# Nanobody design against a Bifidobacterium antibiotic biosynthesis monooxygenase

Target (possibly one domain of the protein): MQTILTKCRIKPGKEALAHEWMHFLADHLEEGNATLPDEGVYIETWFLSEEPEGLWMYTYTIVDDVEVQQKQFKHSAHTIDDKHKAYMKECVDYDNIVMLKPSVTLGDYSVFGR

Starting nanobody: QVQLQESGGGTVQPGGSLKLSCSAAPELSISGRTMGWFRQAPGQEREFVAGIRWDGSSTYYADSVKGRFTISRDNAMNAVYLQMNSVKAEDTAVYYCAAFLGFFESDDAEDYDYWGQGTQVTVSS

Folding the sequences together gives this model.
């Protein structure tokens, strides 16, 4: 099980489309959640942050294996993922991507079993 | 529109060396993309040669080229390279540079979204 934080810059001029993308995900939570088991994803949380150098998107993911998840997403037959991929292609500045692995994680996991 | 362009192909003697280059168009940044080299000999399917992770942290190779070929990337130059050493007759093929959006390794040509037009490498005495 892996915890990953990815941050990437939104292309200049695509900020409104990125907000539309987040609204799309929020409007389709049931469908979006249904895609997660096929990818081995437990939690996926998305953040938009206005920073001095532009709009950034942070994705916090708890997943079985990030490389397997990426391959399953690429080959997904879910129609919601087609729209999701289209937003990614239009919005993400692939020159400005950072993927972080945790240095340490602290937690009381018993609260999630309640 | 040509988004990936290979160069550096030609004729080389067995045991010799050759370096292939792949330049990506400015609109196709290789940052954030997994890059690979494939090759195709006449009458055969395209086969995987070498790949390099989107973040440059690792490289991976087909067994037939391990220890002889080295893939590298230069994100500032928007380019990928294949250093071919100790070449053999069976290395004769058209070599293709390829790329895909995704944070995973793949040796499957179906995972690659962008392809160059190829450069011929001929190993001949």
């Amino acid at each position: 099980m892996q915890t990953i934080l990815t941050k990437c810059r939104i292309k200049p001029g695509k900020e409104a489309l990125a907000h539309e993308w987040m609204h799309f995900l929020a409007d389709h939570l049931e469908e979006g959640n249904a895609t997660l088991p096929d990818e081995g994803v437990y939690i996926e949380t998305w953040f938009l942050s206005e920073e001095p150098e532009g709009l950034w998107m942070y994705t916090y993911t708890i997943v079985d294996d990030v490389e397997v998840q990426q391959k399953q997403f690429k080959h997904s037959a879910h129609t919601i993922d087609d729209k999701h991929k289209a937003y990614m292609k239009e919005c993400v500045d692939y020159d400005n991507i950072v993927m972080l692995k945790p240095s340490v994680t602290l937690g009381d996991y018993s609260v999630f079993g309640r | 529109q040509v988004q990936l362009q290979e160069s550096g192909g030609g004729t080389v003697q067995p045991g010799g060396s050759l370096k292939l280059s792949c330049s990506a168009a400015p609109e196709l940044s290789i940052s954030g993309r997994t890059m690979g080299w494939f090759r195709q000999a006449p009458g055969q399917e395209r086969e995987f040669v070498a790949g390099i992770r989107w973040d440059g942290s690792s490289t991976y190779y087909a067994d037939s080229v391990k220890g002889r070929f080295t893939i590298s990337r230069d994100n500032a130059m928007n380019a990928v390279y294949l250093q071919m050493n100790s070449v053999k007759a069976e290395d004769t093929a058209v070599y293709y540079c390829a790329a895909f959006l995704g944070f995973f390794e793949s040796d499957d040509a179906e995972d690659y979204d962008y392809w160059g037009q190829g450069t011929q490498v001929t190993v001949s005495s």

The target site comprises helical residues Glu67, Gln70, Lys71, Phe73, Lys74 and His75, loop residues Tyr94 and Asp95, and strand residues Ile97 and Met99. Numbering is sequential along each chain, not by an antibody scheme.

All structures and outcomes here are computed, not measured, and real binding may differ. Each candidate makes its substitutions in the running best, initially the starting nanobody, which has no reliable modelled position on the target.

## 1. D113P

D113P, in CDR3, is predicted to be deleterious. Proline removes a charge and restricts the backbone, but neither version docks convincingly, so contacts cannot explain the result. Asp113 stays.

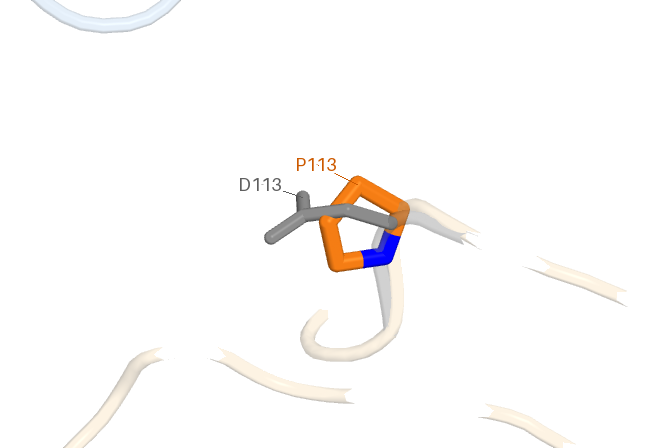
D113P with the old binder laid onto the new pose and no target residue close enough to draw; close-ups show old side chains in gray, new ones in orange and target residues in blue. Dashes in these pictures mark polar contacts in a single prediction; the text goes by what most predictions agree on, which may be fewer bonds.

## 2. G102F

G102F, in CDR3, raises predicted affinity. A defined pose appears, with Phe102 against the target's Gln70, Phe73 and Lys74. The ring probably supplies nonpolar surface that glycine lacks, suiting both Phe73 and the lysine's hydrocarbon stem. This becomes the running best.

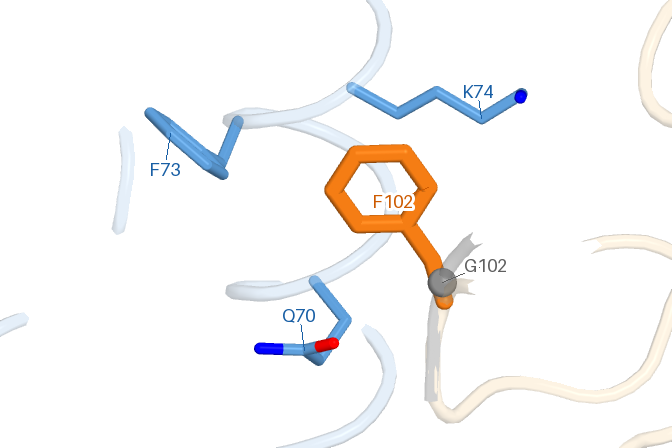
G102F beside target Gln70, Phe73 and Lys74.

## 3. F102S

With F102S, computed binding goes down sharply. Serine is too small to replace the ring's packing on target Gln70, Phe73 and Lys74, and the pose becomes uncertain. Like glycine, it suggests that this position needs nonpolar bulk. Phe102 stays.

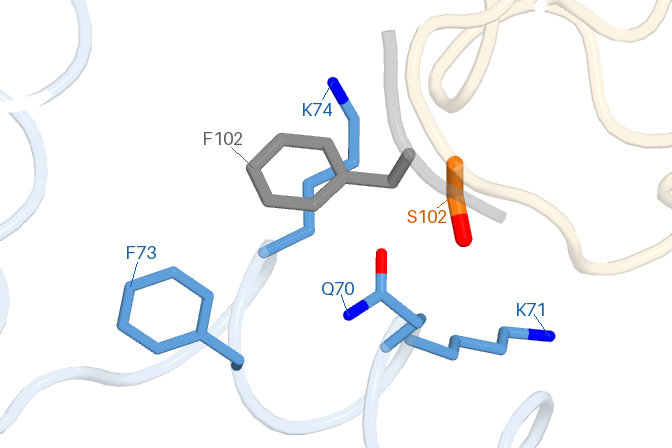
F102S laid onto the earlier pose, with target Gln70, Lys71, Phe73 and Lys74.

## 4. D111Y

D111Y, in CDR3, brings a large predicted loss. Asp111 hydrogen-bonds to target His75, whereas the tyrosine variant has no dependable pose. A compact acid probably suits this spot near Lys71 and Lys74 better than a neutral ring. Asp111 is retained.

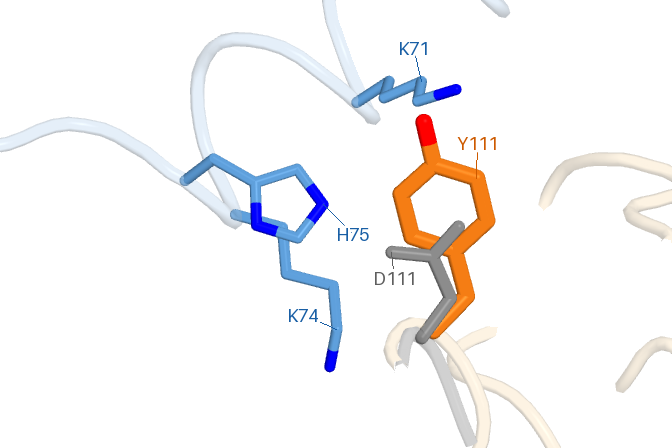
D111Y laid onto the earlier pose, near target Lys71, Lys74 and His75.

## 5. R53S + D111S

R53S + D111S is expected to be a much weaker binder. Arg53 in CDR2 forms a salt bridge with target Glu67, and Asp111 bonds to His75. The serines remove both charges and docking becomes unreliable, though neither can be blamed individually. Both are dropped.

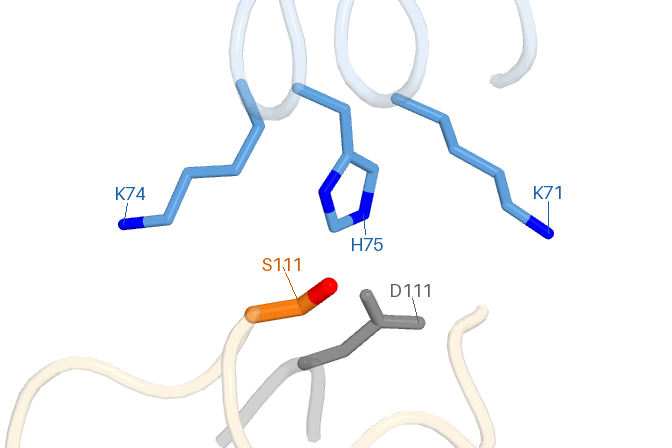
D111S near target Lys71, Lys74 and His75.

## 6. F103L + F104L

F103L + F104L, in CDR3, is predicted to be strongly deleterious. Phe103 rests on target Gln70, Ile97 and Met99, and its backbone hydrogen-bonds to Gln70. Phe104 lies along Glu67, Gln70, Lys71 and Lys74. The leucines yield no clear pose, suggesting that at least one position needs a broad ring beyond mere hydrophobicity. Both phenylalanines stay.

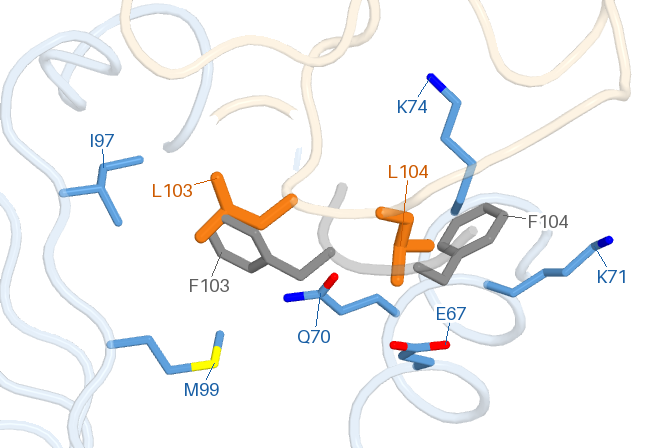
F103L + F104L with target Glu67, Gln70, Lys71, Lys74, Ile97 and Met99.

## 7. I30S + L101M

I30S + L101M gives a predicted gain. In CDR1, Ile30 has no lasting contact, while Ser30 grazes target Tyr94 and Asp95. In CDR3, Met101 packs on Tyr94 as leucine does. Elsewhere, the binder's Ser29 gains a hydrogen bond to Asp95 and its Phe100 meets Lys74. The loops may settle more closely, through either substitution or both. The pair is carried forward.

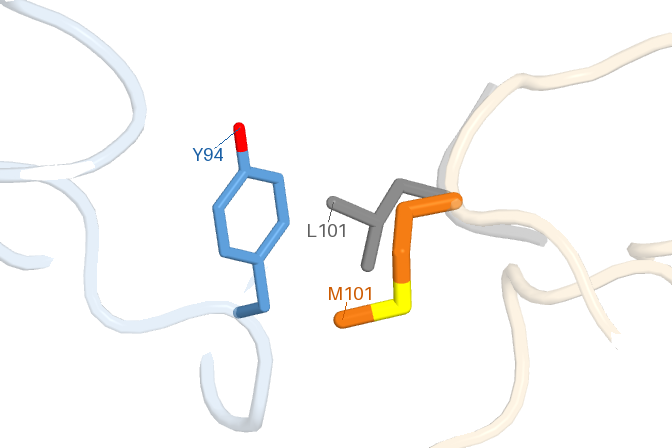
L101M beside target Tyr94.

## 8. R53N + F100Y

Predicted affinity falls steeply with R53N + F100Y. Asparagine cannot reproduce Arg53's salt bridge to target Glu67, and tyrosine adds a hydroxyl to the ring lying on Lys74. Either could account for the unresolved pose. The running best is unchanged.

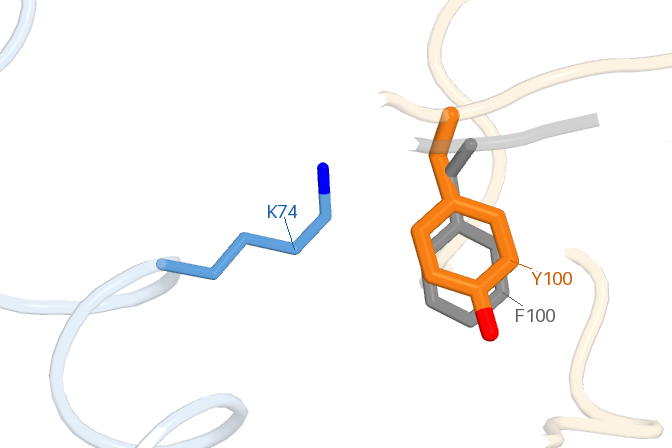
F100Y beside target Lys74.

## 9. E27A + S30L + D111I

E27A + S30L + D111I produces a large predicted loss. In CDR1, Glu27 only brushes target Asp95, and Ser30 brushes Tyr94 and Asp95. Isoleucine cannot make Asp111's hydrogen bond to His75, making it the likeliest, though unisolated, reason that docking becomes doubtful. None is kept.

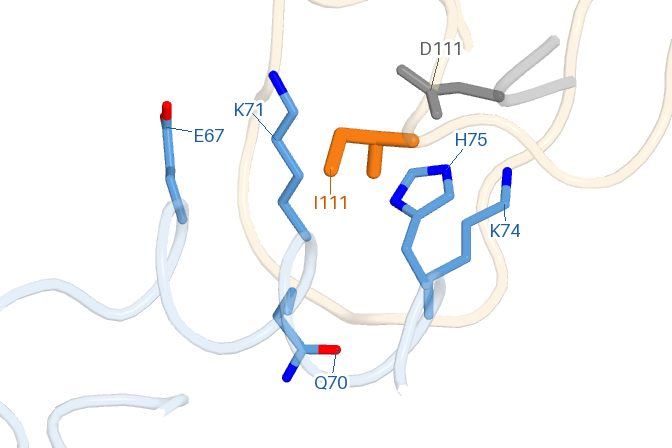
D111I with target Glu67, Gln70, Lys71, Lys74 and His75.

## 10. E27N + E105N + D111L

Computed binding drops far with E27N + E105N + D111L. Glu27 is marginal at target Asp95, and neutralizing Glu105 in CDR3 should ease repulsion from Glu67. However, leucine gives up Asp111's bond to His75, which may outweigh any relief. No stable pose emerges, and the set is discarded.

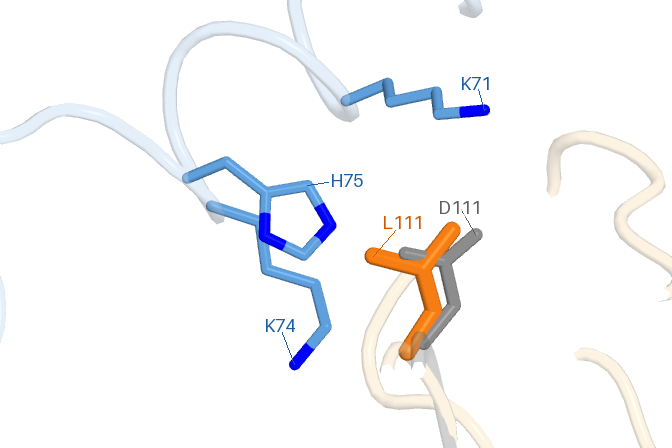
D111L laid onto the earlier pose, near target Lys71, Lys74 and His75.

## 11. R33N + M101V + F104Q

R33N + M101V + F104Q is expected to bind much more weakly. Arg33 in CDR1 packs on target Tyr94, hydrogen-bonds to its backbone and pairs with Asp95. Met101 also touches Tyr94, and Phe104 covers the helix. With an arginine and a ring removed and position 101 shortened, the uncertain pose has several possible causes. The running best stands.

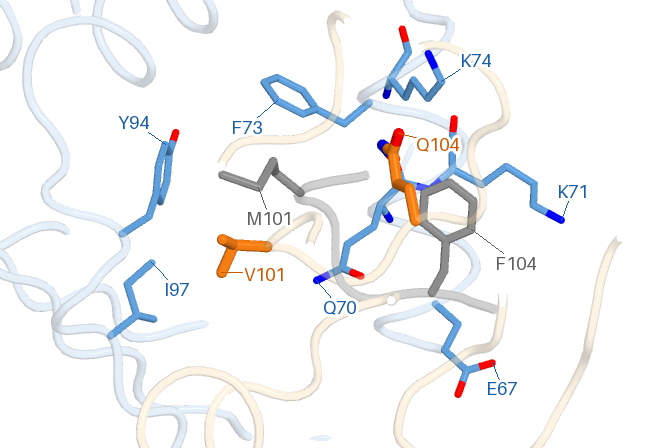
M101V + F104Q with target Glu67, Gln70, Lys71, Phe73, Lys74, Tyr94 and Ile97.

## 12. R33F + M101E + D111N

R33F + M101E + D111N is predicted to be highly deleterious. Phenylalanine cannot form Arg33's salt bridge to target Asp95, glutamate charges a position that packs on Tyr94, and asparagine neutralizes the partner of His75. The model cannot place this candidate reliably, and the effects are inseparable. It is set aside.

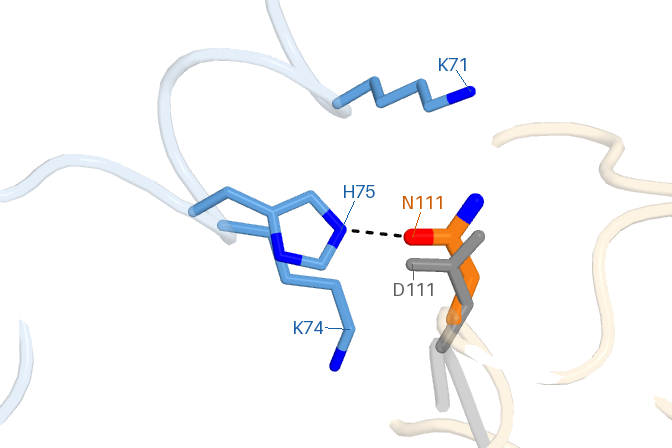
D111N near target Lys71, Lys74 and His75.

## 13. R33L + E105R + A109E

R33L + E105R + A109E is predicted to be beneficial. Where Glu105 faces a like charge, Arg105 packs on target Glu67 and forms a salt bridge and a backbone hydrogen bond with it. The binder's Arg53 loses its own bridge to Glu67. Leu33 gives up arginine's contacts with Tyr94 and Asp95, and CDR3 position 109 has no steady contact before or after. The charge reversal is the most plausible cause, although it is not tested alone. All three enter the running best.

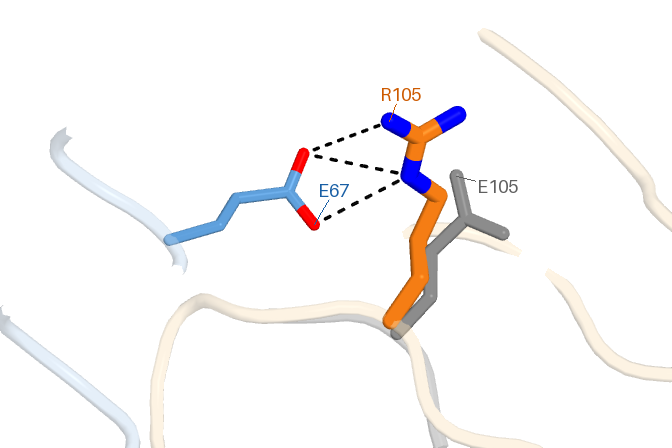
E105R beside target Glu67.

## 14. F104Y

F104Y lowers predicted affinity. Tyr104 keeps the packing on target Glu67, Gln70, Lys71 and Lys74 and adds a hydrogen bond to His75, while the binder's Arg53 regains its salt bridge. These contacts do not explain the loss, though partly burying a hydroxyl may carry a cost. Phe104 stays.

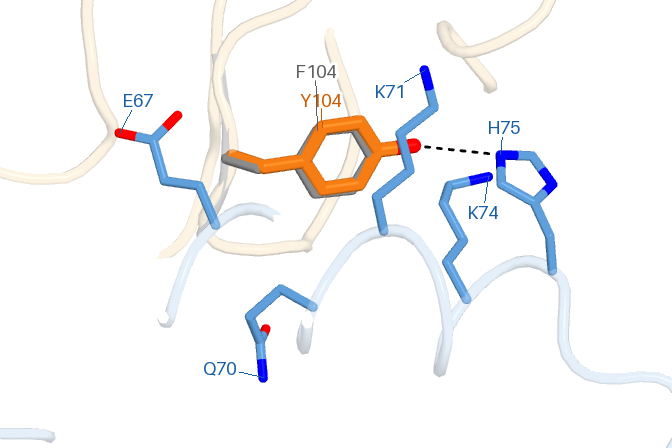
F104Y with target Glu67, Gln70, Lys71, Lys74 and His75.

## 15. R53L

Computed binding goes up with R53L. Arg53 now only skims target Glu67, as does leucine, but the binder's neighbouring Trp54 moves from Glu67 onto Ile97 and Met99. With Arg105 serving Glu67, the charge at 53 is probably dispensable, and the tryptophan finds better-matched nonpolar partners. The earlier serine and asparagine variants lack Arg105 and carry other substitutions. Leu53 joins the running best.

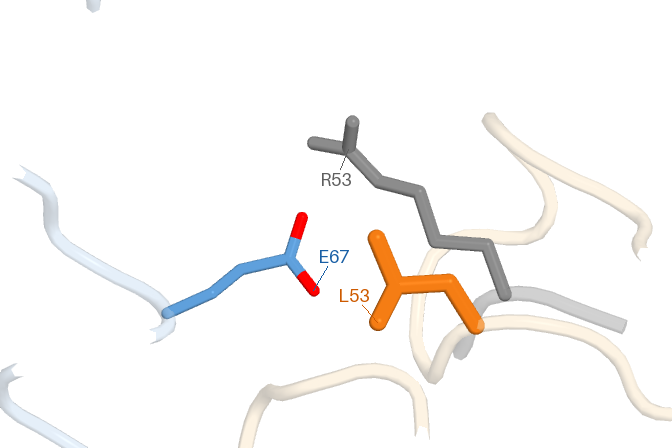
R53L near target Glu67.

## 16. D107I

D107I, in CDR3, is predicted to be neutral. Neither side chain contacts the target consistently. The binder's Asp108 gains a salt bridge to Lys71, without evident net benefit. Asp107 remains.

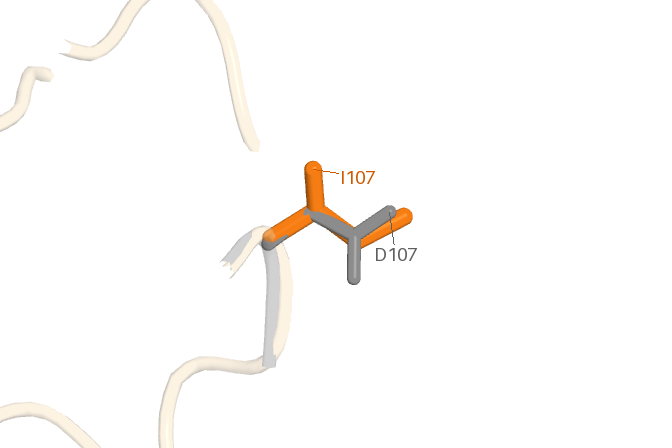
D107I, with no target residue close enough to draw.

## 17. F100L + F104Y

F100L + F104Y results in a predicted loss. Leu100 still packs on target Lys74, and Tyr104 keeps the helix contacts. The binder's Leu28 and Ser29 gain backbone hydrogen bonds to Asp95, and Leu53 packs on Glu67. However, its Ser31 loses a hydrogen bond to the Tyr94 backbone, Trp54 leaves Ile97, and Asp111 loses a salt bridge to Lys71. Since F104Y is unfavorable alone, leucine's share is unclear. Neither is kept.

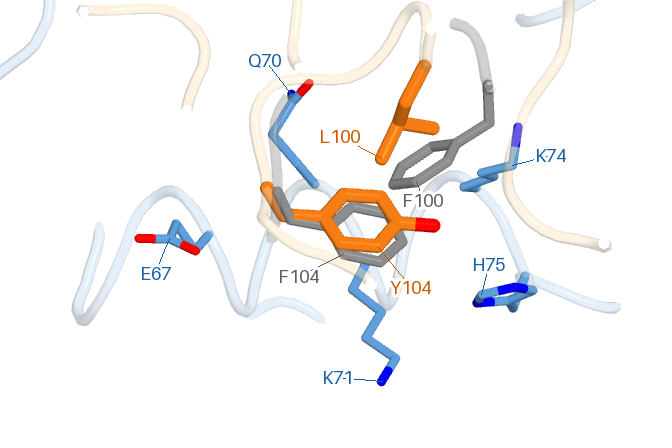
F100L + F104Y with target Glu67, Gln70, Lys71, Lys74 and His75.

## The resulting design

The best design overall is candidate 15, carrying I30S + R33L + R53L + L101M + G102F + E105R + A109E. It is expected to be a far stronger binder than the start, with moderate confidence in its modelled interface.

Final sequence: QVQLQESGGGTVQPGGSLKLSCSAAPELSSSGLTMGWFRQAPGQEREFVAGILWDGSSTYYADSVKGRFTISRDNAMNAVYLQMNSVKAEDTAVYYCAAFMFFFRSDDEEDYDYWGQGTQVTVSS

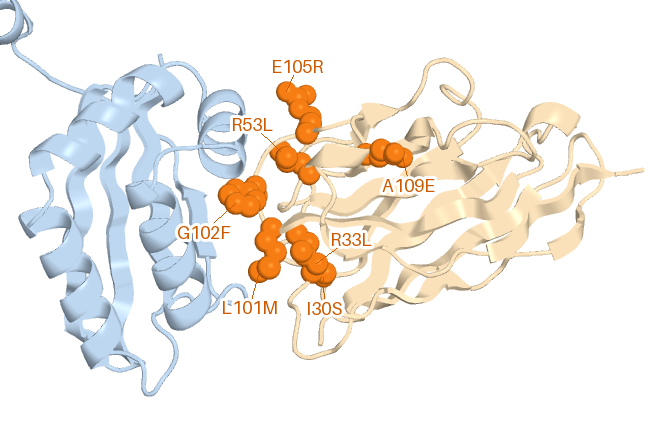
The whole final complex, with the target pale blue, the binder pale orange and side chains that differ from the start as orange spheres.

## What this target wants from a binder

The predictions favor a nonpolar, largely aromatic CDR3 core. Phe100, Phe102 and Phe104 cover the target helix, Met101 meets Tyr94, and Phe103 spans Gln70, Ile97 and Met99. Trp54 shares that strand patch when position 53 is leucine.

Around this core, the predictions favor complementary charges: Arg105 for target Glu67, Asp111 for Lys71 and His75, and Asp113 for Lys74. In CDR1, the small polar Ser29 and Ser31 hydrogen-bond to Asp95 and the Tyr94 backbone, respectively.

They disfavor a small residue at 102, leucines at both 103 and 104, tyrosine at 104 and, less directly, an acid at 105. Every candidate lacking Asp111 suffers a large predicted loss, though only tyrosine is tested there alone. An added hydrogen bond or salt bridge does not by itself ensure higher predicted affinity.